# Shaping a minibinder for a cyclophilin TM1367-like domain

The target is a cyclophilin TM1367-like domain-containing protein from Alphaproteobacteria.

Target sequence: MRRCCKIFINNYEIIADLNNSLTASQIWNSLPISSDIHTWGNEIYFDTSVSVEIEENSKEVIQLGEIVYWPTGKVIAIGFGKTPISLGDEIRLASKCNVWANTSFDLKKLVNVRQGEKVLVEKSRI

Starting binder: NDDENMTREQLEERLEQAQHLFARFKRIARKNPGGAAGEEAERMMQVLEEIIQRLQRLLRALQ

Predicted structure:
């Protein structure tokens, strides 16, 4: 069964498809998540109550569209461009993260999101 | 080097972001002494300290 969630930030409604990872299942079981946005260059992240260990295929350089979970910080992160530690144009996160979802939303629009703005993640009916 | 072309407002925002993330890693290191998570956090604190010092130097140059 395909699982989808919606991530609401400001007037943006981001539809994301969950993969079959343990991280995705643990996040799914914790929804809804309501939190406050933090920024780090072209990356936003927010706290969760989810506790999942690092997975074998974790990575610190991600592709646009991938939505990740940082086990050490217990945060969900969305990178959409260069961060202060990127080499070239890569989307480089501070640590290895588990990819748990993917979206076709135009994530570069998130450049307009500011520190402290609210985020809601909830299960999608479709 | 992207820092060298930033406006004062952009530098201040970047500094705030780095200081917040540094504080988060400091908290992680304190809760995880001697473990893998603590070592990861300490490595990132060193990286962030260098970034913070550079941003502070650039901001002083604009004053």
């Amino acid at each position: 069964m395909r699982r989808c969630c919606k991530i609401f930030i400001n007037n943006y409604e981001i539809i994301a498809d969950l993969n079959n990872s343990l991280t995705a299942s643990q996040i799914w079981n914790s929804l809804p998540i309501s939190s406050d946005i933090h920024t780090w260059g072209n990356e936003i992240y927010f706290d969760t109550s989810v506790s999942v260990e690092i997975e074998e295929n974790s990575k610190e350089v991600i592709q646009l569209g991938e939505i990740v979970y940082w086990p050490t910080g217990k945060v969900i992160a969305i990178g959409f461009g260069k961060t202060p530690i990127s080499l070239g144009d890569e989307i480089r996160l501070a640590s290895k993260c588990n990819v748990w979802a993917n979206t076709s939303f135009d994530l570069k629009k998130l450049v307009n999101v500011r520190q402290g703005e609210k985020v809601l993640v909830e299960k999608s009916r479709i | 080097n992207d820092d060298e072309n930033m406006t004062r407002e952009q530098l201040e925002e970047r500094l705030e972001q780095a200081q917040h993330l540094f504080a988060r890693f400091k908290r992680i290191a304190r809760k995880n002494p001697g473990g893998a998570a603590g070592e990861e956090a300490e490595r990132m604190m060193q990286v962030l300290e260098e970034i913070i010092q550079r941003l502070q130097r650039l901001l002083r140059a604009l004053q």

All structures and binding effects described here are computed, not measured.

## The first helix and target Trp40

Binder Arg14 rests against target Pro84, while binder Gln17 lies against target Thr39 and Trp40 and hydrogen-bonds to Thr39 and the Gly41 backbone. What does p.Arg14Leu/p.Gln17Tyr do?

Predicted affinity decreases sharply, so the starting design remains the incumbent, the best so far. The variant has no reliable bound position. A bulky tyrosine may be unable to reproduce glutamine's hydrogen bonds, though either change could be responsible.

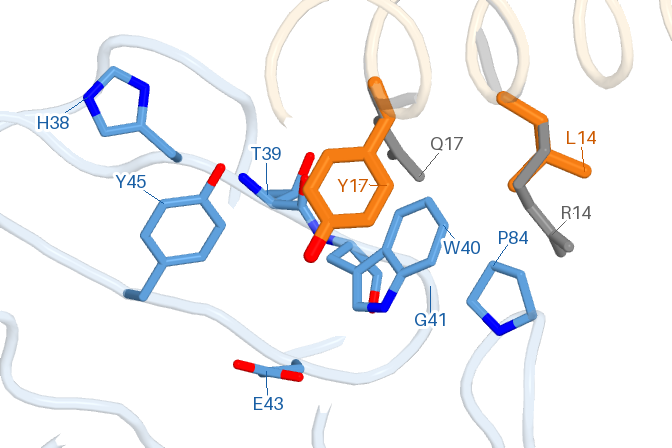
Changes p.Arg14Leu/p.Gln17Tyr overlaid on the earlier pose near target Thr39, Trp40 and Pro84, with old side chains gray, new ones orange and target residues blue. Only one of the repeated predictions is pictured each time, with dashes for its possible hydrogen bonds; the description keeps to bonds found in a majority of the models.

Binder His20 touches target His38, and binder Phe25 sits against target Trp70 and Ala94. How does p.His20Arg/p.Phe25Tyr fare?

Predicted affinity increases, and this becomes the incumbent. Arg20 lies against target Gln115 and hydrogen-bonds to it. Tyr25 keeps the ring's contacts and adds a hydrogen bond to target Ser95. Arginine's reach and tyrosine's hydroxyl may both help, but the round cannot separate them.

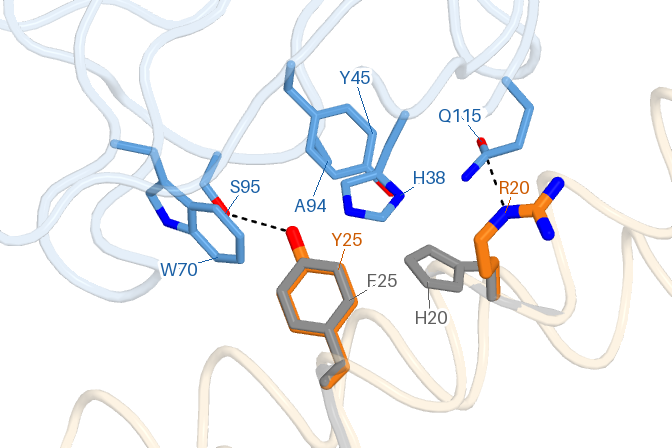
Changes p.His20Arg/p.Phe25Tyr with target His38, Trp70, Ser95 and Gln115.

Binder Arg14 now only grazes target Gly41 and Pro84, binder Arg20 bonds to target Gln115, and binder Leu21 leans on target Trp40. What follows from p.Arg14Ala/p.Arg20Lys/p.Leu21Gln?

A large decrease in predicted affinity follows, with no dependable model of the complex. Polar glutamine is plausibly a poor partner for the tryptophan ring, and lysine may not replace arginine's hydrogen bonding.

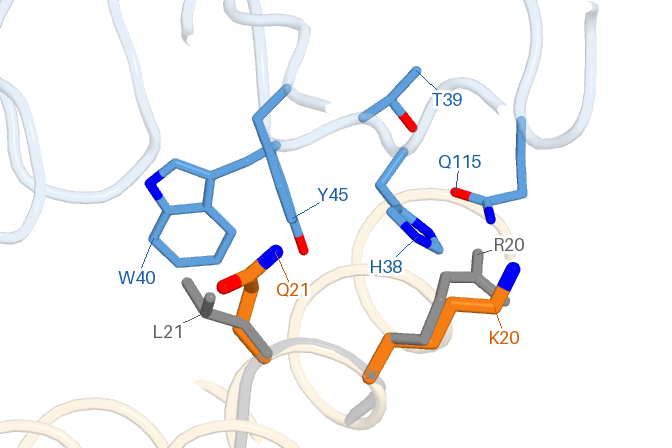
Changes p.Arg20Lys/p.Leu21Gln overlaid on the earlier pose, near target Trp40 and Gln115.

Binder Gln17 bonds to target Thr39 and Gly41, binder Tyr25 meets target Trp70, Ala94 and Ser95, and binder Ile28 touches target Trp70 and Thr72. What about p.Gln17Ile/p.Tyr25Gln/p.Ile28Val?

Predicted affinity decreases steeply, and the binder cannot be placed with confidence. Losing a hydrogen-bonding amide, an aromatic ring and some aliphatic bulk together may weaken several parts of the interface.

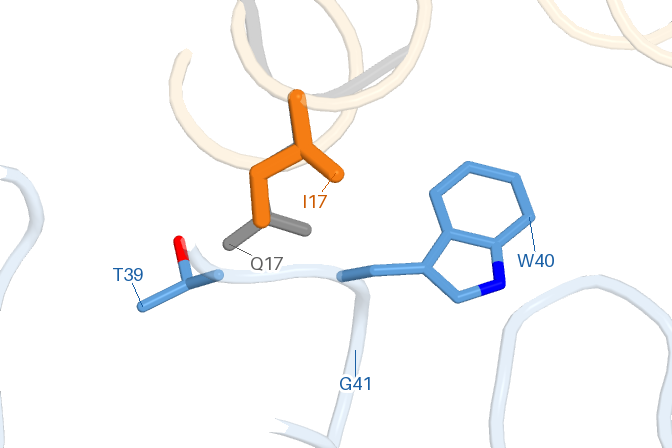
Change p.Gln17Ile overlaid on the earlier pose, beside target Thr39, Trp40 and Gly41.

With binder Arg20 bonded to target Gln115 and binder Val47, on the second helix, just brushing target Ile85, what does p.Arg20Asn/p.Val47Leu bring?

It brings a large decrease in predicted affinity. Asn20 scarcely reaches target Gln115, and Leu47 still only brushes target Ile85. Asparagine is probably too short to keep the hydrogen bond, although the leucine may also contribute.

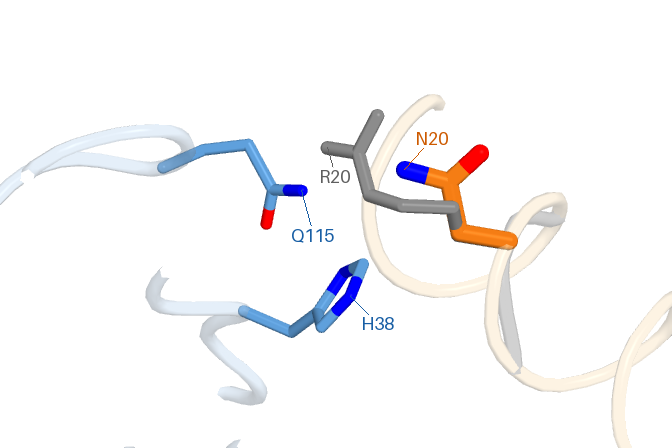
Change p.Arg20Asn with target His38 and Gln115.

## The N-terminal loop and the two helical faces

Binder Asp2, in the N-terminal loop, forms a salt bridge with target Lys82, and binder Ala18 lightly touches target Trp40. Where does p.Asp2Asn/p.Ala18Thr lead?

Predicted affinity is essentially unchanged, and the incumbent stays. Neutral Asn2 loses the salt bridge, while Thr18 gains a hydrogen bond to target Trp40 and binder Arg14 settles against target Pro84. The gains and the loss may cancel.

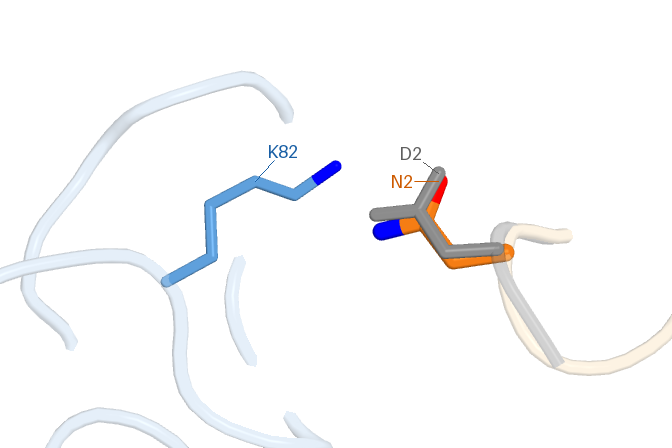
Change p.Asp2Asn beside target Lys82.

Binder Gln17 engages target Thr39, Trp40 and Gly41, whereas binder Gln46 has no lasting target contact. What is the effect of p.Gln17Glu/p.Gln46Lys?

Predicted affinity decreases. Glu17 keeps glutamine's contacts and Lys46 finds no steady partner, but binder Arg24 loses a hydrogen bond to target His38 and its packing against target Tyr45. The new charges may disturb the interface indirectly.

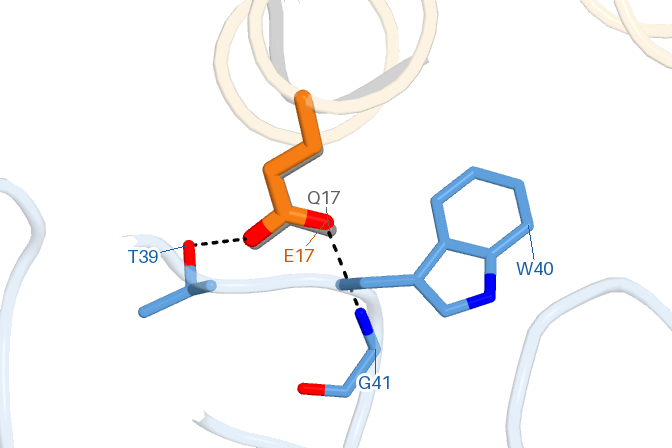
Change p.Gln17Glu with target Thr39, Trp40 and Gly41.

Binder Arg20 bonds to target Gln115, and binder Met44, on the second helix, rests on target Ala94. How does the design respond to p.Arg20Gln/p.Met44Arg?

Its predicted affinity decreases greatly, and no trustworthy bound arrangement emerges. A charged arginine probably suits the small nonpolar alanine poorly, while glutamine at position 20 may lack reach.

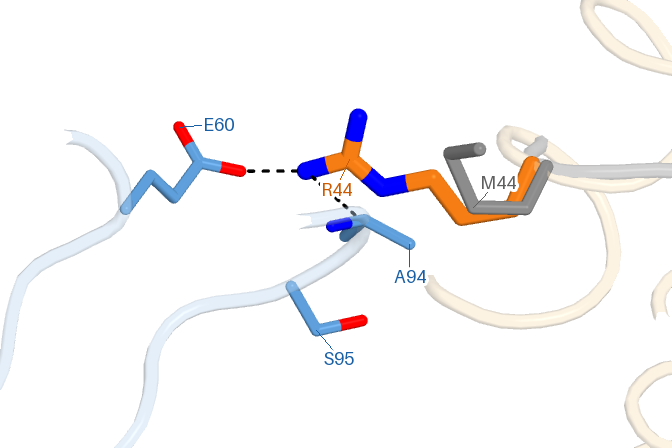
Change p.Met44Arg near target Glu60, Ala94 and Ser95.

Along the first helix, Arg20 meets target Gln115, Leu21 meets target Trp40, and Ile28 meets target Trp70 and Thr72. What happens with p.Arg20Leu/p.Leu21Met/p.Ile28Thr?

Predicted affinity decreases sharply. Met21 spreads across target Trp40, Tyr45 and Trp70, but Leu20 loses the bond to target Gln115, Thr28 retains only target Thr72, and binder Arg24 loses its bond to target His38. Those losses may outweigh any benefit of broader packing.

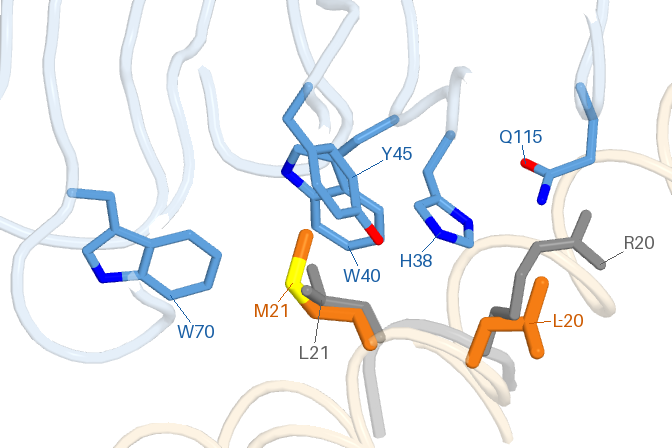
Changes p.Arg20Leu/p.Leu21Met among target Trp40, Tyr45, Trp70 and Gln115.

Binder Glu13 has no steady target partner in the incumbent, while binder Glu40 hydrogen-bonds to target Thr72 and Ser95. What comes of p.Glu13Ile/p.Glu40Asp?

The result is a decrease in predicted affinity. Neither new residue holds a target contact. Aspartate keeps the charge but is one carbon shorter, which suggests that reach matters at binder position 40, though the isoleucine may share the blame.

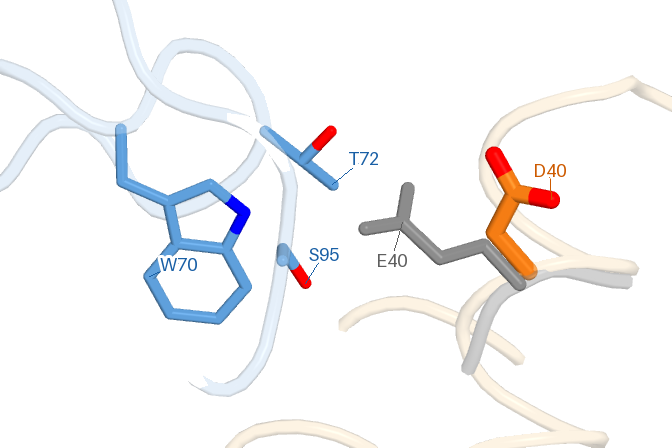
Change p.Glu40Asp with target Trp70, Thr72 and Ser95.

Binder Arg20 and Leu21 contact target Gln115 and Trp40 respectively, and binder Val47 skims target Ile85. How does p.Arg20Lys/p.Leu21Tyr/p.Val47Ala compare?

Predicted affinity decreases by a wide margin, leaving the binder's placement uncertain. Tyrosine might crowd the target's aromatic residues where leucine fits, but there are no reliable contacts to confirm this.

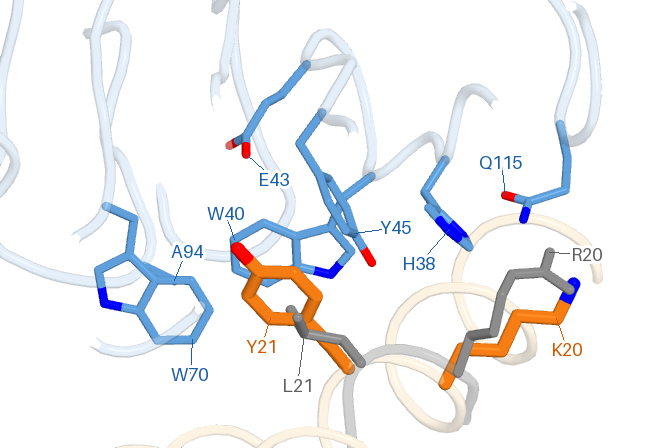
Changes p.Arg20Lys/p.Leu21Tyr near target Trp40, Tyr45, Trp70 and Gln115.

Binder Arg24 forms a salt bridge with target Asp47, bonds to target His38 and lies against target Tyr45 and Trp70. Binder Gln17 bonds to target Thr39 and Gly41. What does p.Gln17His/p.Arg24Tyr do?

It decreases predicted affinity heavily, with no convincing docked structure. Tyrosine cannot supply the positive charge for the salt bridge, and histidine may not match glutamine's bonding geometry.

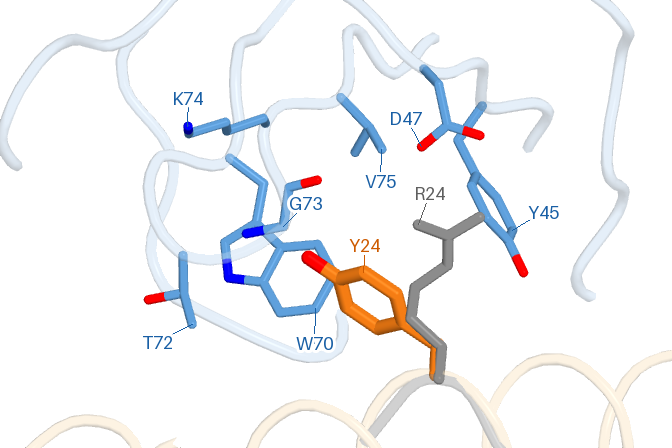
Change p.Arg24Tyr overlaid on the earlier pose, near target Tyr45, Asp47 and Trp70.

## The margins of the interface

Binder Asp2 pairs with target Lys82, and binder Glu13 has no persistent target contact. What should we expect from p.Asp2Glu/p.Glu13Lys?

There is a large decrease in predicted affinity. Glu2 keeps the salt bridge and Lys13 has no steady partner, so the contacts do not explain it. Charge repulsion is one possibility, since binder Glu13 pairs with target Arg114 in the starting design.

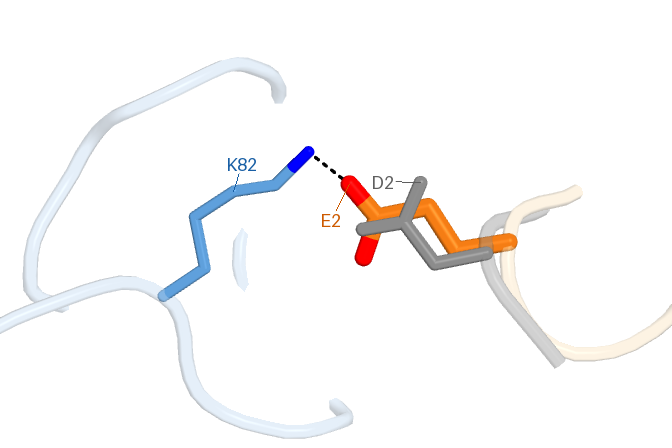
Change p.Asp2Glu beside target Lys82.

Neither Asp3 in the binder's loop nor Ala41 in its second helix consistently touches the target. How does p.Asp3Glu/p.Ala41Gly turn out?

Predicted affinity increases, and both changes enter the incumbent. Neither new residue makes steady contact with the target, leaving the gain unexplained.

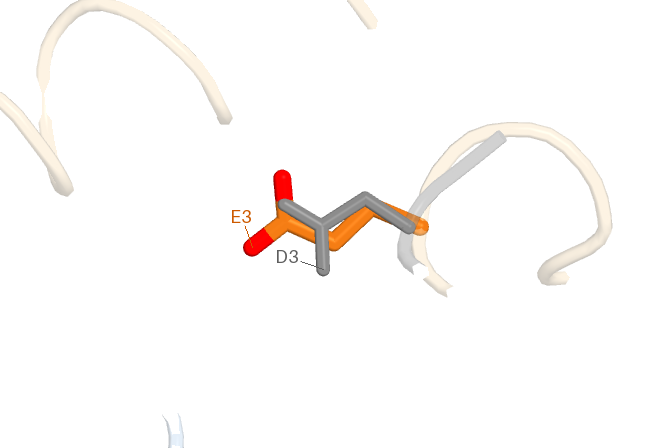
Change p.Asp3Glu, with no target residue near enough to draw.

On the second helix, Ile51 grazes target Pro84 and Ile85, while binder Gln46 and Ile52 lack stable target contacts. What follows from p.Gln46Pro/p.Ile51Val/p.Ile52Met?

An increase in predicted affinity makes this the incumbent. Val51 lightly touches target Trp40, Pro84 and Ile85, and the other new residues have no steady partner. Elsewhere, binder Arg14 now rests on target Gly41, and binder Arg54 hydrogen-bonds to the backbone of target Pro84. Proline often bends helices, so a small repositioning is conceivable, but no single change can be credited.

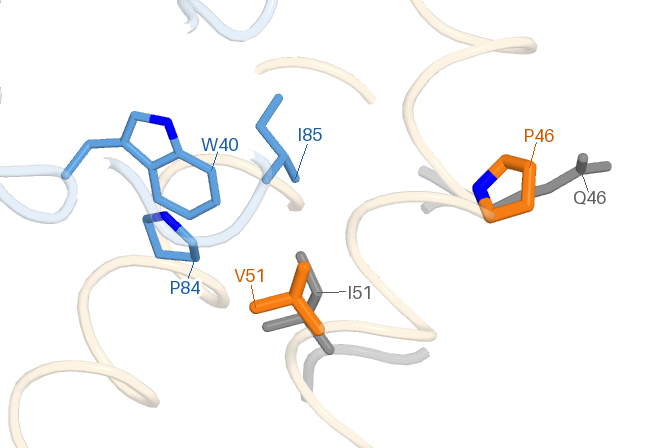
Changes p.Gln46Pro/p.Ile51Val with target Trp40, Pro84 and Ile85.

## Around the target's tryptophans

Binder Gln17 still engages target Thr39, Trp40 and Gly41, and binder Ile28 sits against target Trp70 and Thr72. Where does p.Gln17Lys/p.Ile28Leu take the design?

Predicted affinity decreases steeply, and the binder docks differently. Lys17 now lies against target Ile85 and Leu87, while binder Leu28 has no lasting contact. The original arrangement may depend on glutamine's amide, isoleucine's shape or both.

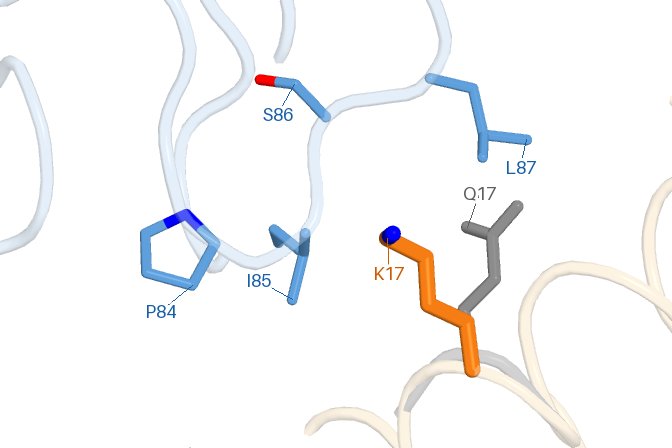
Change p.Gln17Lys near target Ile85 and Leu87, with the old binder overlaid on the new pose.

Binder Gln17 bonds to target Thr39 and Gly41, binder Met44 rests on target Ala94, and binder Val51 skims target Trp40, Pro84 and Ile85. What about p.Gln17Ser/p.Met44Val/p.Val51Met?

Predicted affinity decreases. Ser17 touches target Trp40 without glutamine's hydrogen bonds, Val44 only grazes target Ala94 and Ser95, and Met51 presses against target Trp40 and Pro84. Binder Glu13 and Ala18 gain contacts, but binder Ile28 leaves target Trp70 and binder Arg54 loses its backbone bond. The additions apparently fail to offset the losses.

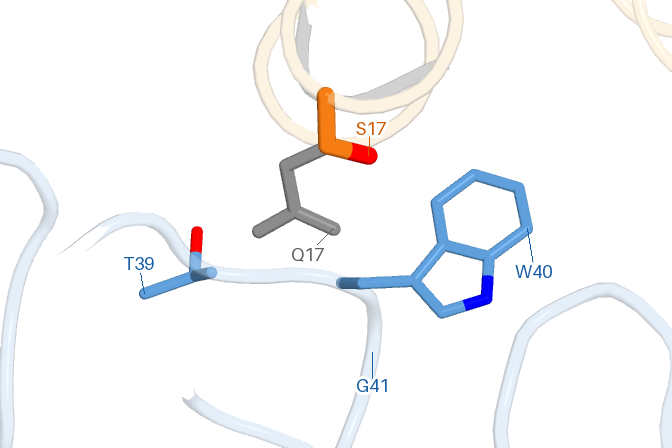
Change p.Gln17Ser with target Thr39, Trp40 and Gly41.

Binder Leu21 and Leu48 meet target Trp40 from separate helices, and binder Arg20 bonds to target Gln115. What is the effect of p.Arg20Ile/p.Leu21Ser/p.Leu48Lys?

Predicted affinity decreases greatly. The binder takes another position, in which none of the new residues holds a target contact. Replacing both leucines with polar side chains probably removes the hydrophobic surface that receives the tryptophan.

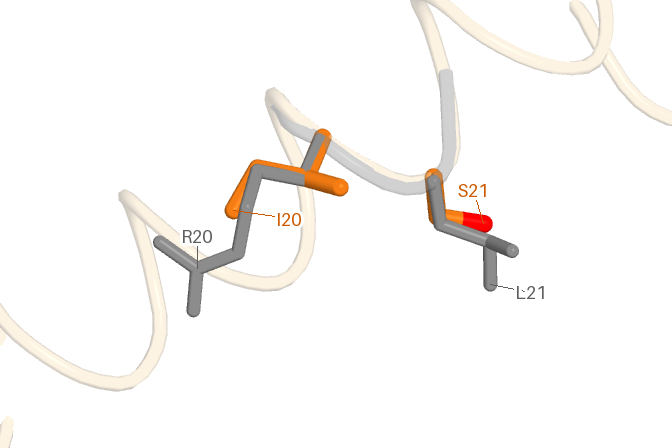
Changes p.Arg20Ile/p.Leu21Ser, with the old binder overlaid on the new pose and no target residue near enough to draw.

## The whole interface

The best design carries p.Asp3Glu/p.His20Arg/p.Phe25Tyr/p.Ala41Gly/p.Gln46Pro/p.Ile51Val/p.Ile52Met. Its predicted affinity is far above that of the start, and its interface is modelled with confidence.

Final binder: NDEENMTREQLEERLEQAQRLFARYKRIARKNPGGAAGEEGERMMPVLEEVMQRLQRLLRALQ

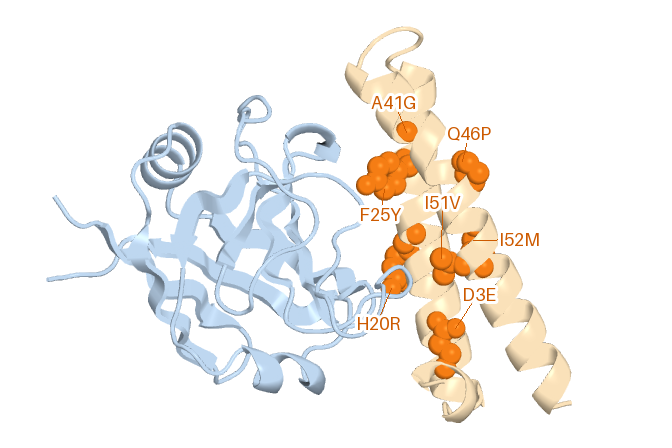
The final complex, with the target pale blue, the binder pale orange and side chains that differ from the start as orange spheres.

The predictions favor nonpolar packing around the target's tryptophans. Binder Leu21 and Leu48 meet target Trp40, binder Tyr25 and Ile28 meet target Trp70, and binder Met44 and Tyr25 cover target Ala94.

They also favor polar groups with suitable reach. These are an amide at binder 17 for target Thr39 and Gly41, arginines at binder 20 and 24 for target Gln115 and Asp47, a hydroxyl at binder 25 for target Ser95, and glutamate at binder 40 for target Trp70, Thr72 and Ser95. At the edge, binder Asp2 and Arg54 engage target Lys82 and the Pro84 backbone.

On the binder, the predictions argue against replacing Gln17, Arg20 or Leu21, shortening Glu40, or putting positive charge at positions 13, 44 or 48. Each warning is an inference, because every round combines changes. Positions with little or no target contact are worth exploring, since changes there can move predicted affinity in either direction.